Editing a nanobody against methionine--tRNA ligase

The target is methionine--tRNA ligase from the PVC group, possibly a single domain of it: MVTLEEFKKLDLRVATVRSVKDHPNADKLYLLTVDLGDETREIVAGIKPHYRAEELTGKSVIVVCNLEPALIRGVESRGMLLAAKDDRVLGILTLDRDIRPGSRVS

The starting nanobody, numbered sequentially like the target rather than by an antibody scheme: QVQLQESGGGLVQAGGSLRLSCAASGTLSDYSSMGWYRQAPGKEREFVATIEESGSTYYADSVKGRFTISRDNAKNTVYLQMNSLKPEDTAVYYCAVEEYFVIHEDYWGQGTQVTVSS

Here is the predicted structure of the unmutated complex.
Amino acid sequence: MVTLEEFKKLDLRVATVRSVKDHPNADKLYLLTVDLGDETREIVAGIKPHYRAEELTGKSVIVVCNLEPALIRGVESRGMLLAAKDDRVLGILTLDRDIRPGSRVS
Amino acid sequence: QVQLQESGGGLVQAGGSLRLSCAASGTLSDYSSMGWYRQAPGKEREFVATIEESGSTYYADSVKGRFTISRDNAKNTVYLQMNSLKPEDTAVYYCAVEEYFVIHEDYWGQGTQVTVSS
Repeated sequence: MVTLEEFKKLDLRVATVRSVKDHPNADKLYLLTVDLGDETREIVAGIKPHYRAEELTGKSVIVVCNLEPALIRGVESRGMLLAAKDDRVLGILTLDRDIRPGSRVS
Repeated sequence: QVQLQESGGGLVQAGGSLRLSCAASGTLSDYSSMGWYRQAPGKEREFVATIEESGSTYYADSVKGRFTISRDNAKNTVYLQMNSLKPEDTAVYYCAVEEYFVIHEDYWGQGTQVTVSS
């Protein structure tokens, strides 16, 4: 069981994907530059087999902003985007309405 | 869960060679990779090399041409052949299995010391 207090420790925010690059040291990773309104960040995401770069640029995504930075094959990742997967497909979490980058998610 | 067992570290003179091995037990996904990181005292852990399940290899610039990563998929074992070793290669070398899906999960070995004397 997870308490509401534990869930509230996560800093979840809306971000907009501004650019997408291939990870220099991986087949299946993108480097996403995401806009959080008051800053931008680079996040490593394992979604390349499921998304082309063109469909990601400009997309609203949900980011965990208070994870410890991770070093992923020589590139620092400063957050994690949220996604869901079944047996065939991976889908990233997005919004059904336009909401400003940096807006809090709960 | 994945458990990692490293071997092959030690003391070697500059210009020498070592071969590291890391055996993984447990079930690896089709999206996992195996690789090596290293950490010198007082410094941040750095990427060394990775090999994908497909056989694609990637290296940090500091080790290209000197280190070779390979994988035996039947044994779930990754190897790092380190040639032309330099004192700056001195570090604890960590084996890693990385999985990047819904939740990013890393599995790490306990590390093996490599010391390169001048």

All structures and binding effects described here are computed, and none has been measured.

Carrying serine 33 to tryptophan, tyrosine 100 to tryptophan and phenylalanine 101 to glutamate, the binder forms a predicted complex that appears less stable than that of the parent sequence, the best design so far. In the parent, CDR1's Ser33 hydrogen-bonds to the target's Arg73, while CDR3's Tyr100 and Phe101 rest against the target's Leu29 and Lys85, respectively. The mutant cannot be placed reliably, so no single edit can be blamed. All three are discarded.

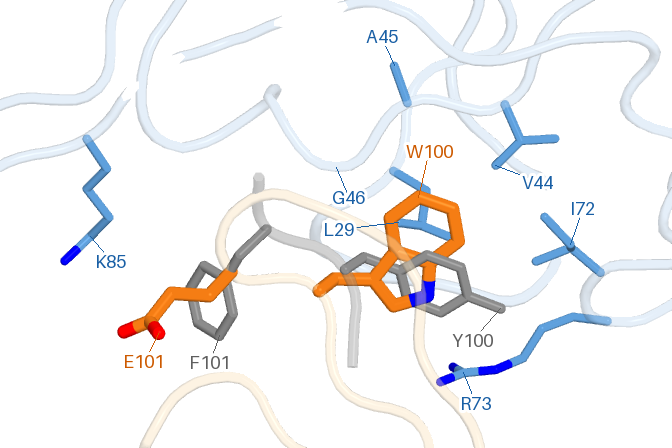
Tyrosine 100 to tryptophan and phenylalanine 101 to glutamate near the target's Leu29, Ile72, Arg73 and Lys85, with old side chains gray, new ones orange and target residues blue. These views use one predicted model apiece and draw its polar contacts as dashes; the description keeps to bonds found in a majority of the models.

Where serine 33 to threonine is made alone, predicted affinity slips. Threonine keeps a hydroxyl that could in principle reach the target's Arg73, yet no dependable binding geometry emerges. Its extra methyl group may crowd a tight spot. Ser33 stays.

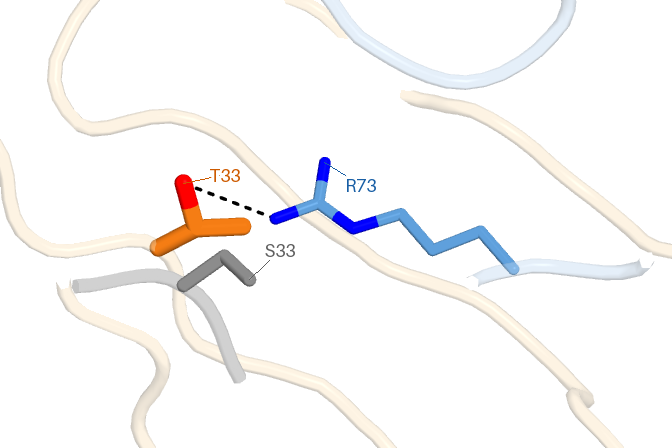
Serine 33 to threonine beside the target's Arg73.

After tyrosine 58 to valine, the computed affinity is much lower. In CDR2, Tyr58 lies along the target's loop from Pro24 to Asp27 and hydrogen-bonds to Asp27. The mutant's placement is uncertain, but short, branched valine can presumably supply neither the broad ring surface nor the polar tip. The edit is rejected.

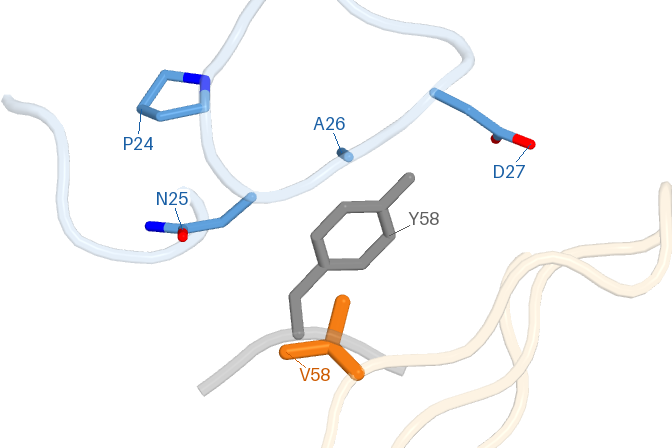
Tyrosine 58 to valine beside the target's Pro24, Asn25, Ala26 and Asp27.

The serine 32 to tyrosine mutant is a keeper, predicted to bind better, and becomes the parent sequence. Neither side chain at this CDR1 position holds a steady contact with the target, although the binder's Val102 now touches the target's Leu81. The contacts do not readily explain the gain, which could be an indirect effect on how the loops sit.

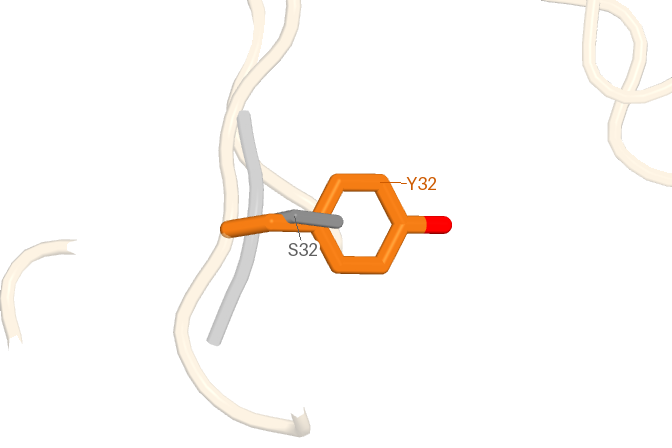
Serine 32 to tyrosine, with no target residue near enough to draw.

Carrying glutamate 98 to alanine, tyrosine 100 to arginine and histidine 104 to phenylalanine, the modelled complex appears far less stable than the parent's. In the parent's CDR3, Glu98 forms a salt bridge with the target's Arg73, Tyr100 lies against Lys28, Leu29 and Arg73, and His104 touches Ile72. The mutant has no trustworthy pose. Removing an acid and adding a base near these positive target residues plausibly hurts, but the edits are not separated, and none is kept.

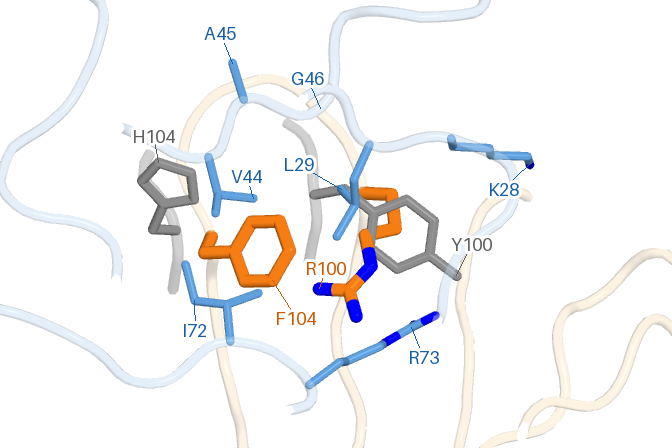
Histidine 104 to phenylalanine and tyrosine 100 to arginine, with the target's Lys28, Leu29, Ile72 and Arg73 among the residues shown.

Where tyrosine 58 to phenylalanine is made, the expected affinity falls. The ring still covers the target's Asn25, Ala26 and Asp27, but the hydrogen bond to Asp27 disappears with the hydroxyl. New packing between the binder's Glu52 and the target's Arg73 does not make up for it. Since valine fares much worse here, ring and hydroxyl probably both contribute, and Tyr58 stays.

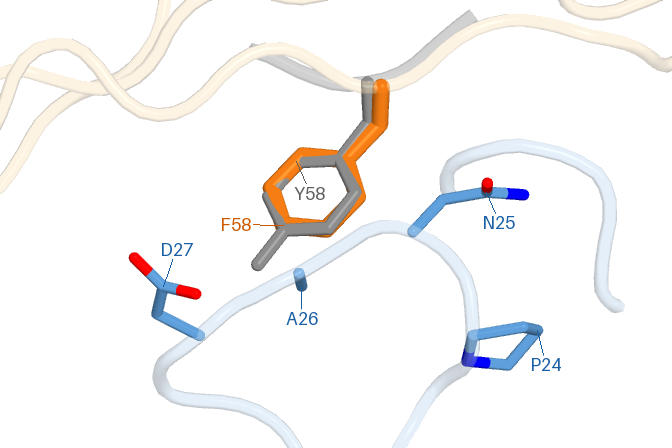
Tyrosine 58 to phenylalanine against the target's Pro24 to Asp27 loop.

After tyrosine 31 to glycine, tyrosine 58 to phenylalanine and valine 102 to serine, the predicted affinity is about the same. Position 31 gives up the target's Lys28, position 102 gives up Ile47, Leu81, Leu82 and Ala83, and both Phe58 and the unedited Ser54 lack the parent's hydrogen bonds to Asp27. The binder's Phe101 picks up the target's Ala83. These contacts do not explain why so much loss is tolerated, especially when Phe58 is costly alone. The parent sequence is unchanged.

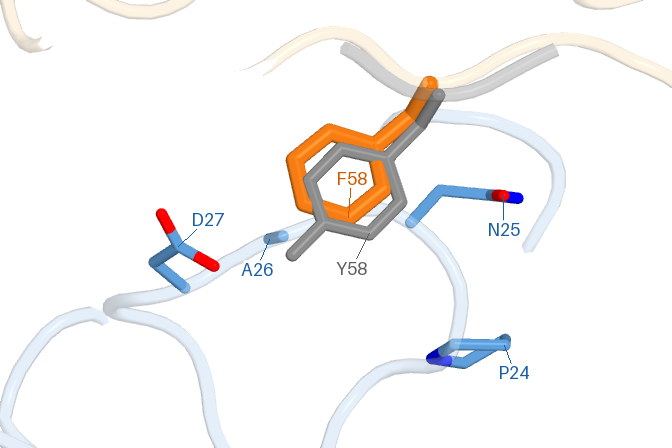
Tyrosine 58 to phenylalanine, one of this mutant's edits, beside the target's Pro24, Asn25, Ala26 and Asp27.

The aspartate 106 to glutamine mutant is worth keeping, with better predicted binding. Asp106, in CDR3, has no lasting contact, whereas Gln106 hydrogen-bonds to the backbone of the target's Leu71. Glutamine is longer and its amide can donate a hydrogen bond, which a charged aspartate cannot, so it likely suits this exposed stretch of strand. This becomes the parent sequence.

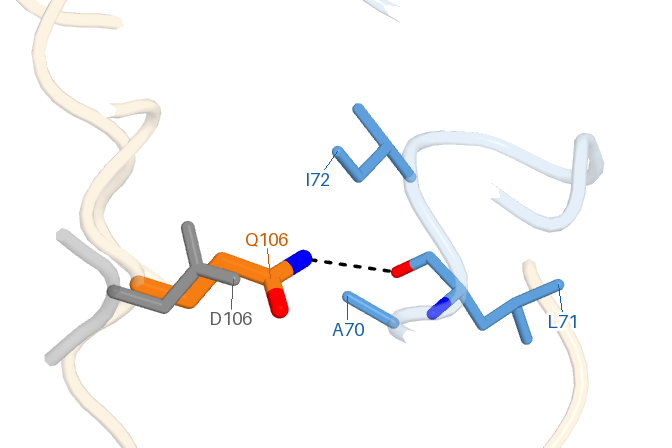
Aspartate 106 to glutamine near the target's Ala70, Leu71 and Ile72.

Carrying glutamate 52 to histidine, the computed complex appears much less stable than the parent's. Glu52, in CDR2, forms a salt bridge with the target's Arg73 and hydrogen-bonds to the backbone of Asp27, despite lying near that residue's negative charge. The mutant has no reliable placement. Histidine cannot replace the salt bridge, which suggests that Glu52's partnerships outweigh the nearby repulsion. Glu52 is retained.

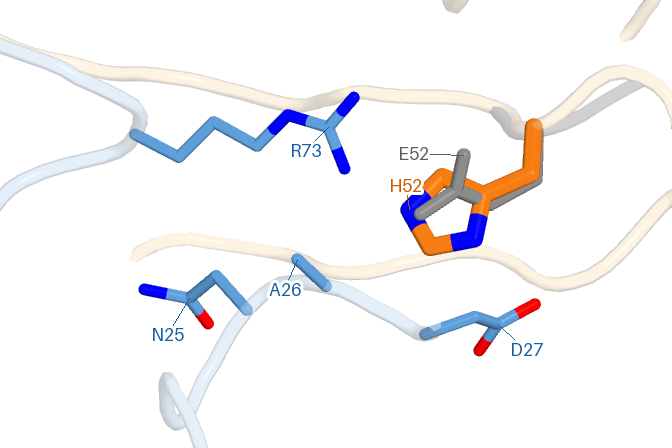
Glutamate 52 to histidine, overlaid on the parent's pose, with the target's Asn25, Ala26, Asp27 and Arg73.

Where tyrosine 100 to histidine is made, modelled affinity is roughly preserved. Tyr100 touches the target's Lys28, Leu29 and Arg73 and here also hydrogen-bonds to Arg73. His100 keeps only Leu29, and the binder's Phe101 loses touch with the target's Leu90. Tyrosine's extra contacts therefore seem dispensable, but with no gain the edit is not adopted.

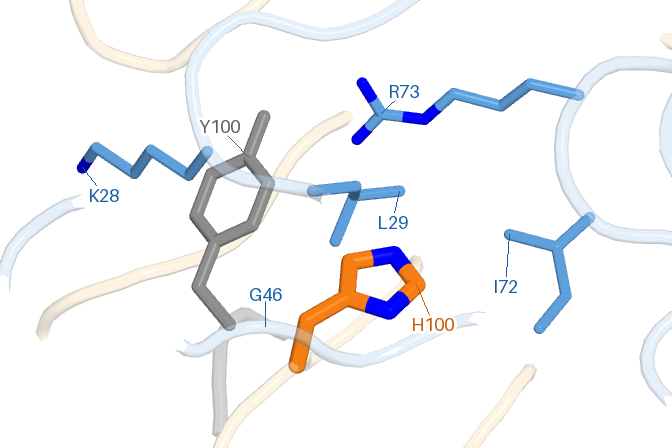
Tyrosine 100 to histidine among the target's Lys28, Leu29, Gly46, Ile72 and Arg73.

After serine 33 to glycine, serine 56 to aspartate and tyrosine 100 to leucine, the predicted affinity is higher, and all three edits enter the parent sequence. Gly33 loses serine's hydrogen bond and only grazes the target's Arg73. In CDR2, Asp56 trades a hydrogen bond to the target's Asp27 for packing and an unpromising approach of like charges. Leu100 leaves the target's Leu29 and Arg73 and sits against Lys28 and Gly46, while the binder's His104 also loses contact with Leu29.

The striking change is at the binder's unedited Tyr32, which now leans on the target's Lys28 and hydrogen-bonds to the backbone of Asp27 and Lys28. Smaller side chains at 33 and 100 may make room for it, although no single edit can take the credit.

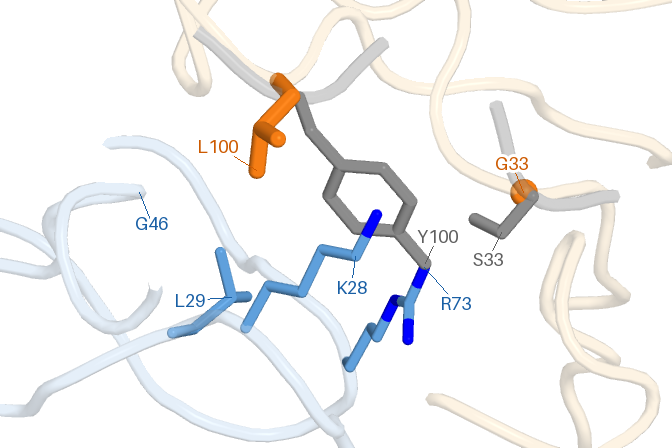
Tyrosine 100 to leucine and serine 33 to glycine near the target's Lys28, Leu29, Gly46 and Arg73.

The glutamate 98 to aspartate mutant is dropped, as it is predicted to bind worse. Both acids form a salt bridge with the target's Arg73, so the contacts alone do not account for the difference. Aspartate is one methylene shorter and may reach its partner with poorer geometry.

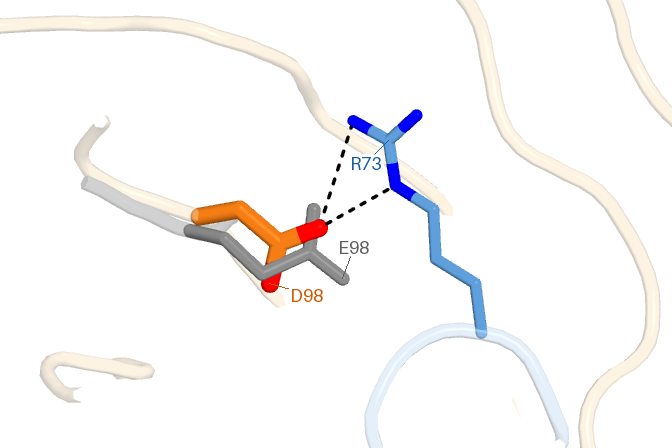
Glutamate 98 to aspartate beside the target's Arg73.

Carrying tyrosine 32 to histidine, the predicted complex appears less stable than the parent's. Tyr32 by now nestles against the target's Ala26, Lys28, Leu29 and Arg73, besides making its backbone hydrogen bonds. His32 holds no steady contact. The binder's Leu100 shifts from Lys28 and Gly46 to Ile72, and Tyr58 stops packing against Asp27. Histidine apparently neither anchors this loop nor leaves its neighbors undisturbed, so Tyr32 stays.

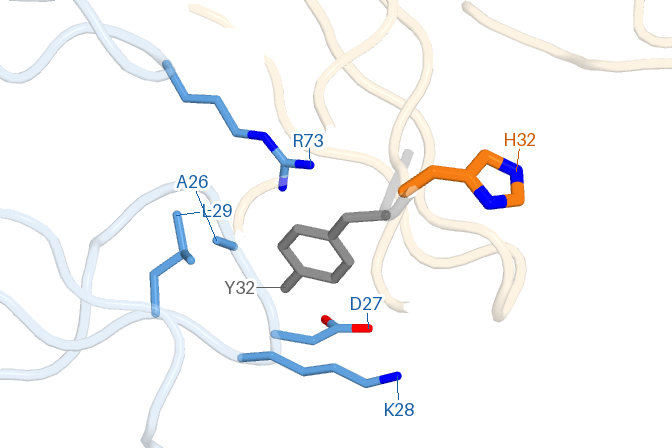
Tyrosine 32 to histidine near the target's Ala26 to Leu29 stretch and Arg73.

Where histidine 104 to leucine is made, expected affinity holds about steady. In the current parent, His104 sits among the target's Leu67, Ala70, Ser77, Gly79 and Met80, hydrogen-bonding to Ser77 and the backbone of Gly79. Leu104 instead contacts the target's Leu29 and Ile72. A different hydrophobic patch may compensate for the lost polar contacts. The parent sequence is kept.

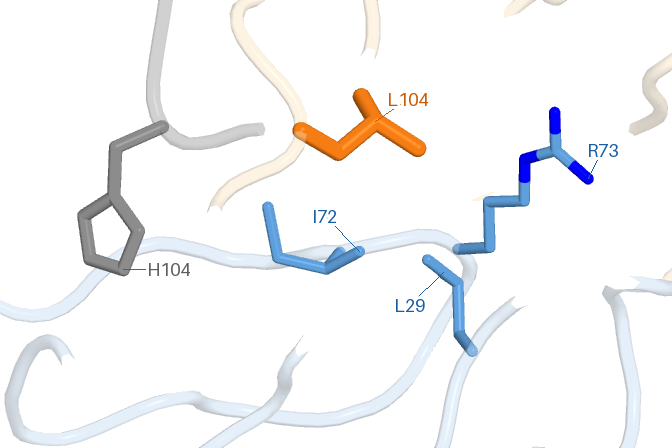
Histidine 104 to leucine, with the parent overlaid on the mutant's pose, near the target's Leu29, Ile72 and Arg73.

After tyrosine 32 to aspartate, phenylalanine 101 to alanine and histidine 104 to phenylalanine, the computed affinity is far lower. Asp32 replaces tyrosine's contacts with a salt bridge to the target's Lys28. Phe101 covers the target's Ala83, Ala84, Lys85 and Leu90, whereas Ala101 merely brushes Gly46. Phe104 leaves histidine's site for the target's Leu29, Val44, Ala45, Gly46 and Ile72. The binder's Leu100 again loses Lys28 and Gly46, and Tyr58 its packing on Asp27. Lost aromatic surface at 32 and 101 may contribute, but blame cannot be divided, and the set is discarded.

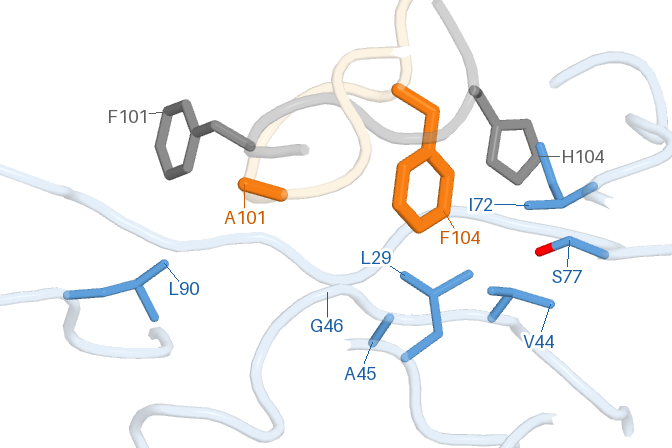
Histidine 104 to phenylalanine and phenylalanine 101 to alanine, with the target's Leu29, Val44, Gly46, Ile72 and Leu90 among those drawn.

The tyrosine 32 to asparagine mutant brings no real gain or loss in predicted binding. Tyrosine's contacts give way to a backbone hydrogen bond with the target's Arg73, and the binder's Asp30 gains a salt bridge to the target's Lys85. These may offset the loss, so a ring at 32 is not the only workable arrangement. Tyr32 remains.

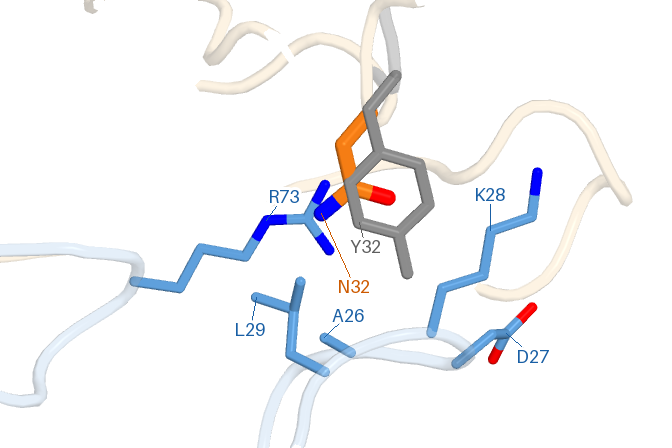
Tyrosine 32 to asparagine near the target's Ala26, Asp27, Lys28, Leu29 and Arg73.

The best design overall carries serine 32 to tyrosine, serine 33 to glycine, serine 56 to aspartate, tyrosine 100 to leucine and aspartate 106 to glutamine. It has a confidently modelled interface and is predicted to bind far better than the starting nanobody.

Its sequence is: QVQLQESGGGLVQAGGSLRLSCAASGTLSDYYGMGWYRQAPGKEREFVATIEESGDTYYADSVKGRFTISRDNAKNTVYLQMNSLKPEDTAVYYCAVEELFVIHEQYWGQGTQVTVSS

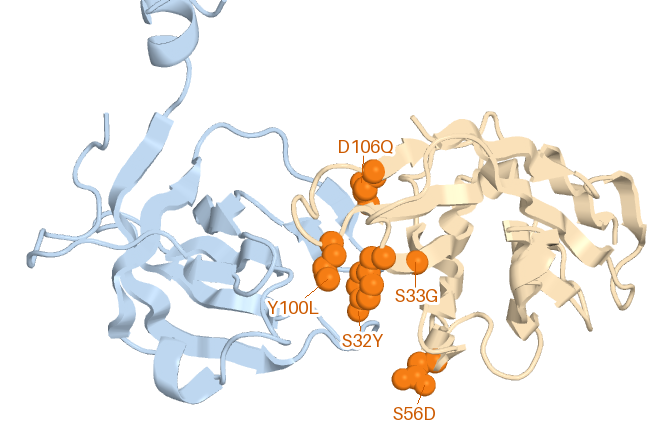
The whole final complex, with the target pale blue, the binder pale orange and side chains that differ from the start as orange spheres.

The predictions favor a binder that surrounds the target's Arg73 and grips the loop around Asp27. For Arg73, they favor glutamates at binder positions 52 and 98, with length mattering as well as charge at 98. The framework's Tyr37 and Phe47 and CDR2's Thr50 also meet Arg73, though they go untested. For the loop, they favor tyrosine at 58, with both ring and hydroxyl, and tyrosine at 32, where asparagine does about as well. Glycine at 33, aspartate at 56 and leucine at 100 are favored as a set.

In CDR3, the models favor glutamine at 106 to reach the backbone of the target's Leu71. They place the binder's Phe101 against the target's Ala83 to Lys85 and Leu90, and its Ile103 against Leu29, Val44 and Ile72, although neither is tested alone. Position 104 accepts histidine or leucine. The predictions argue against histidine at 32 or 52, a side chain larger than serine at 33, valine at 58 and a shorter acid at 98.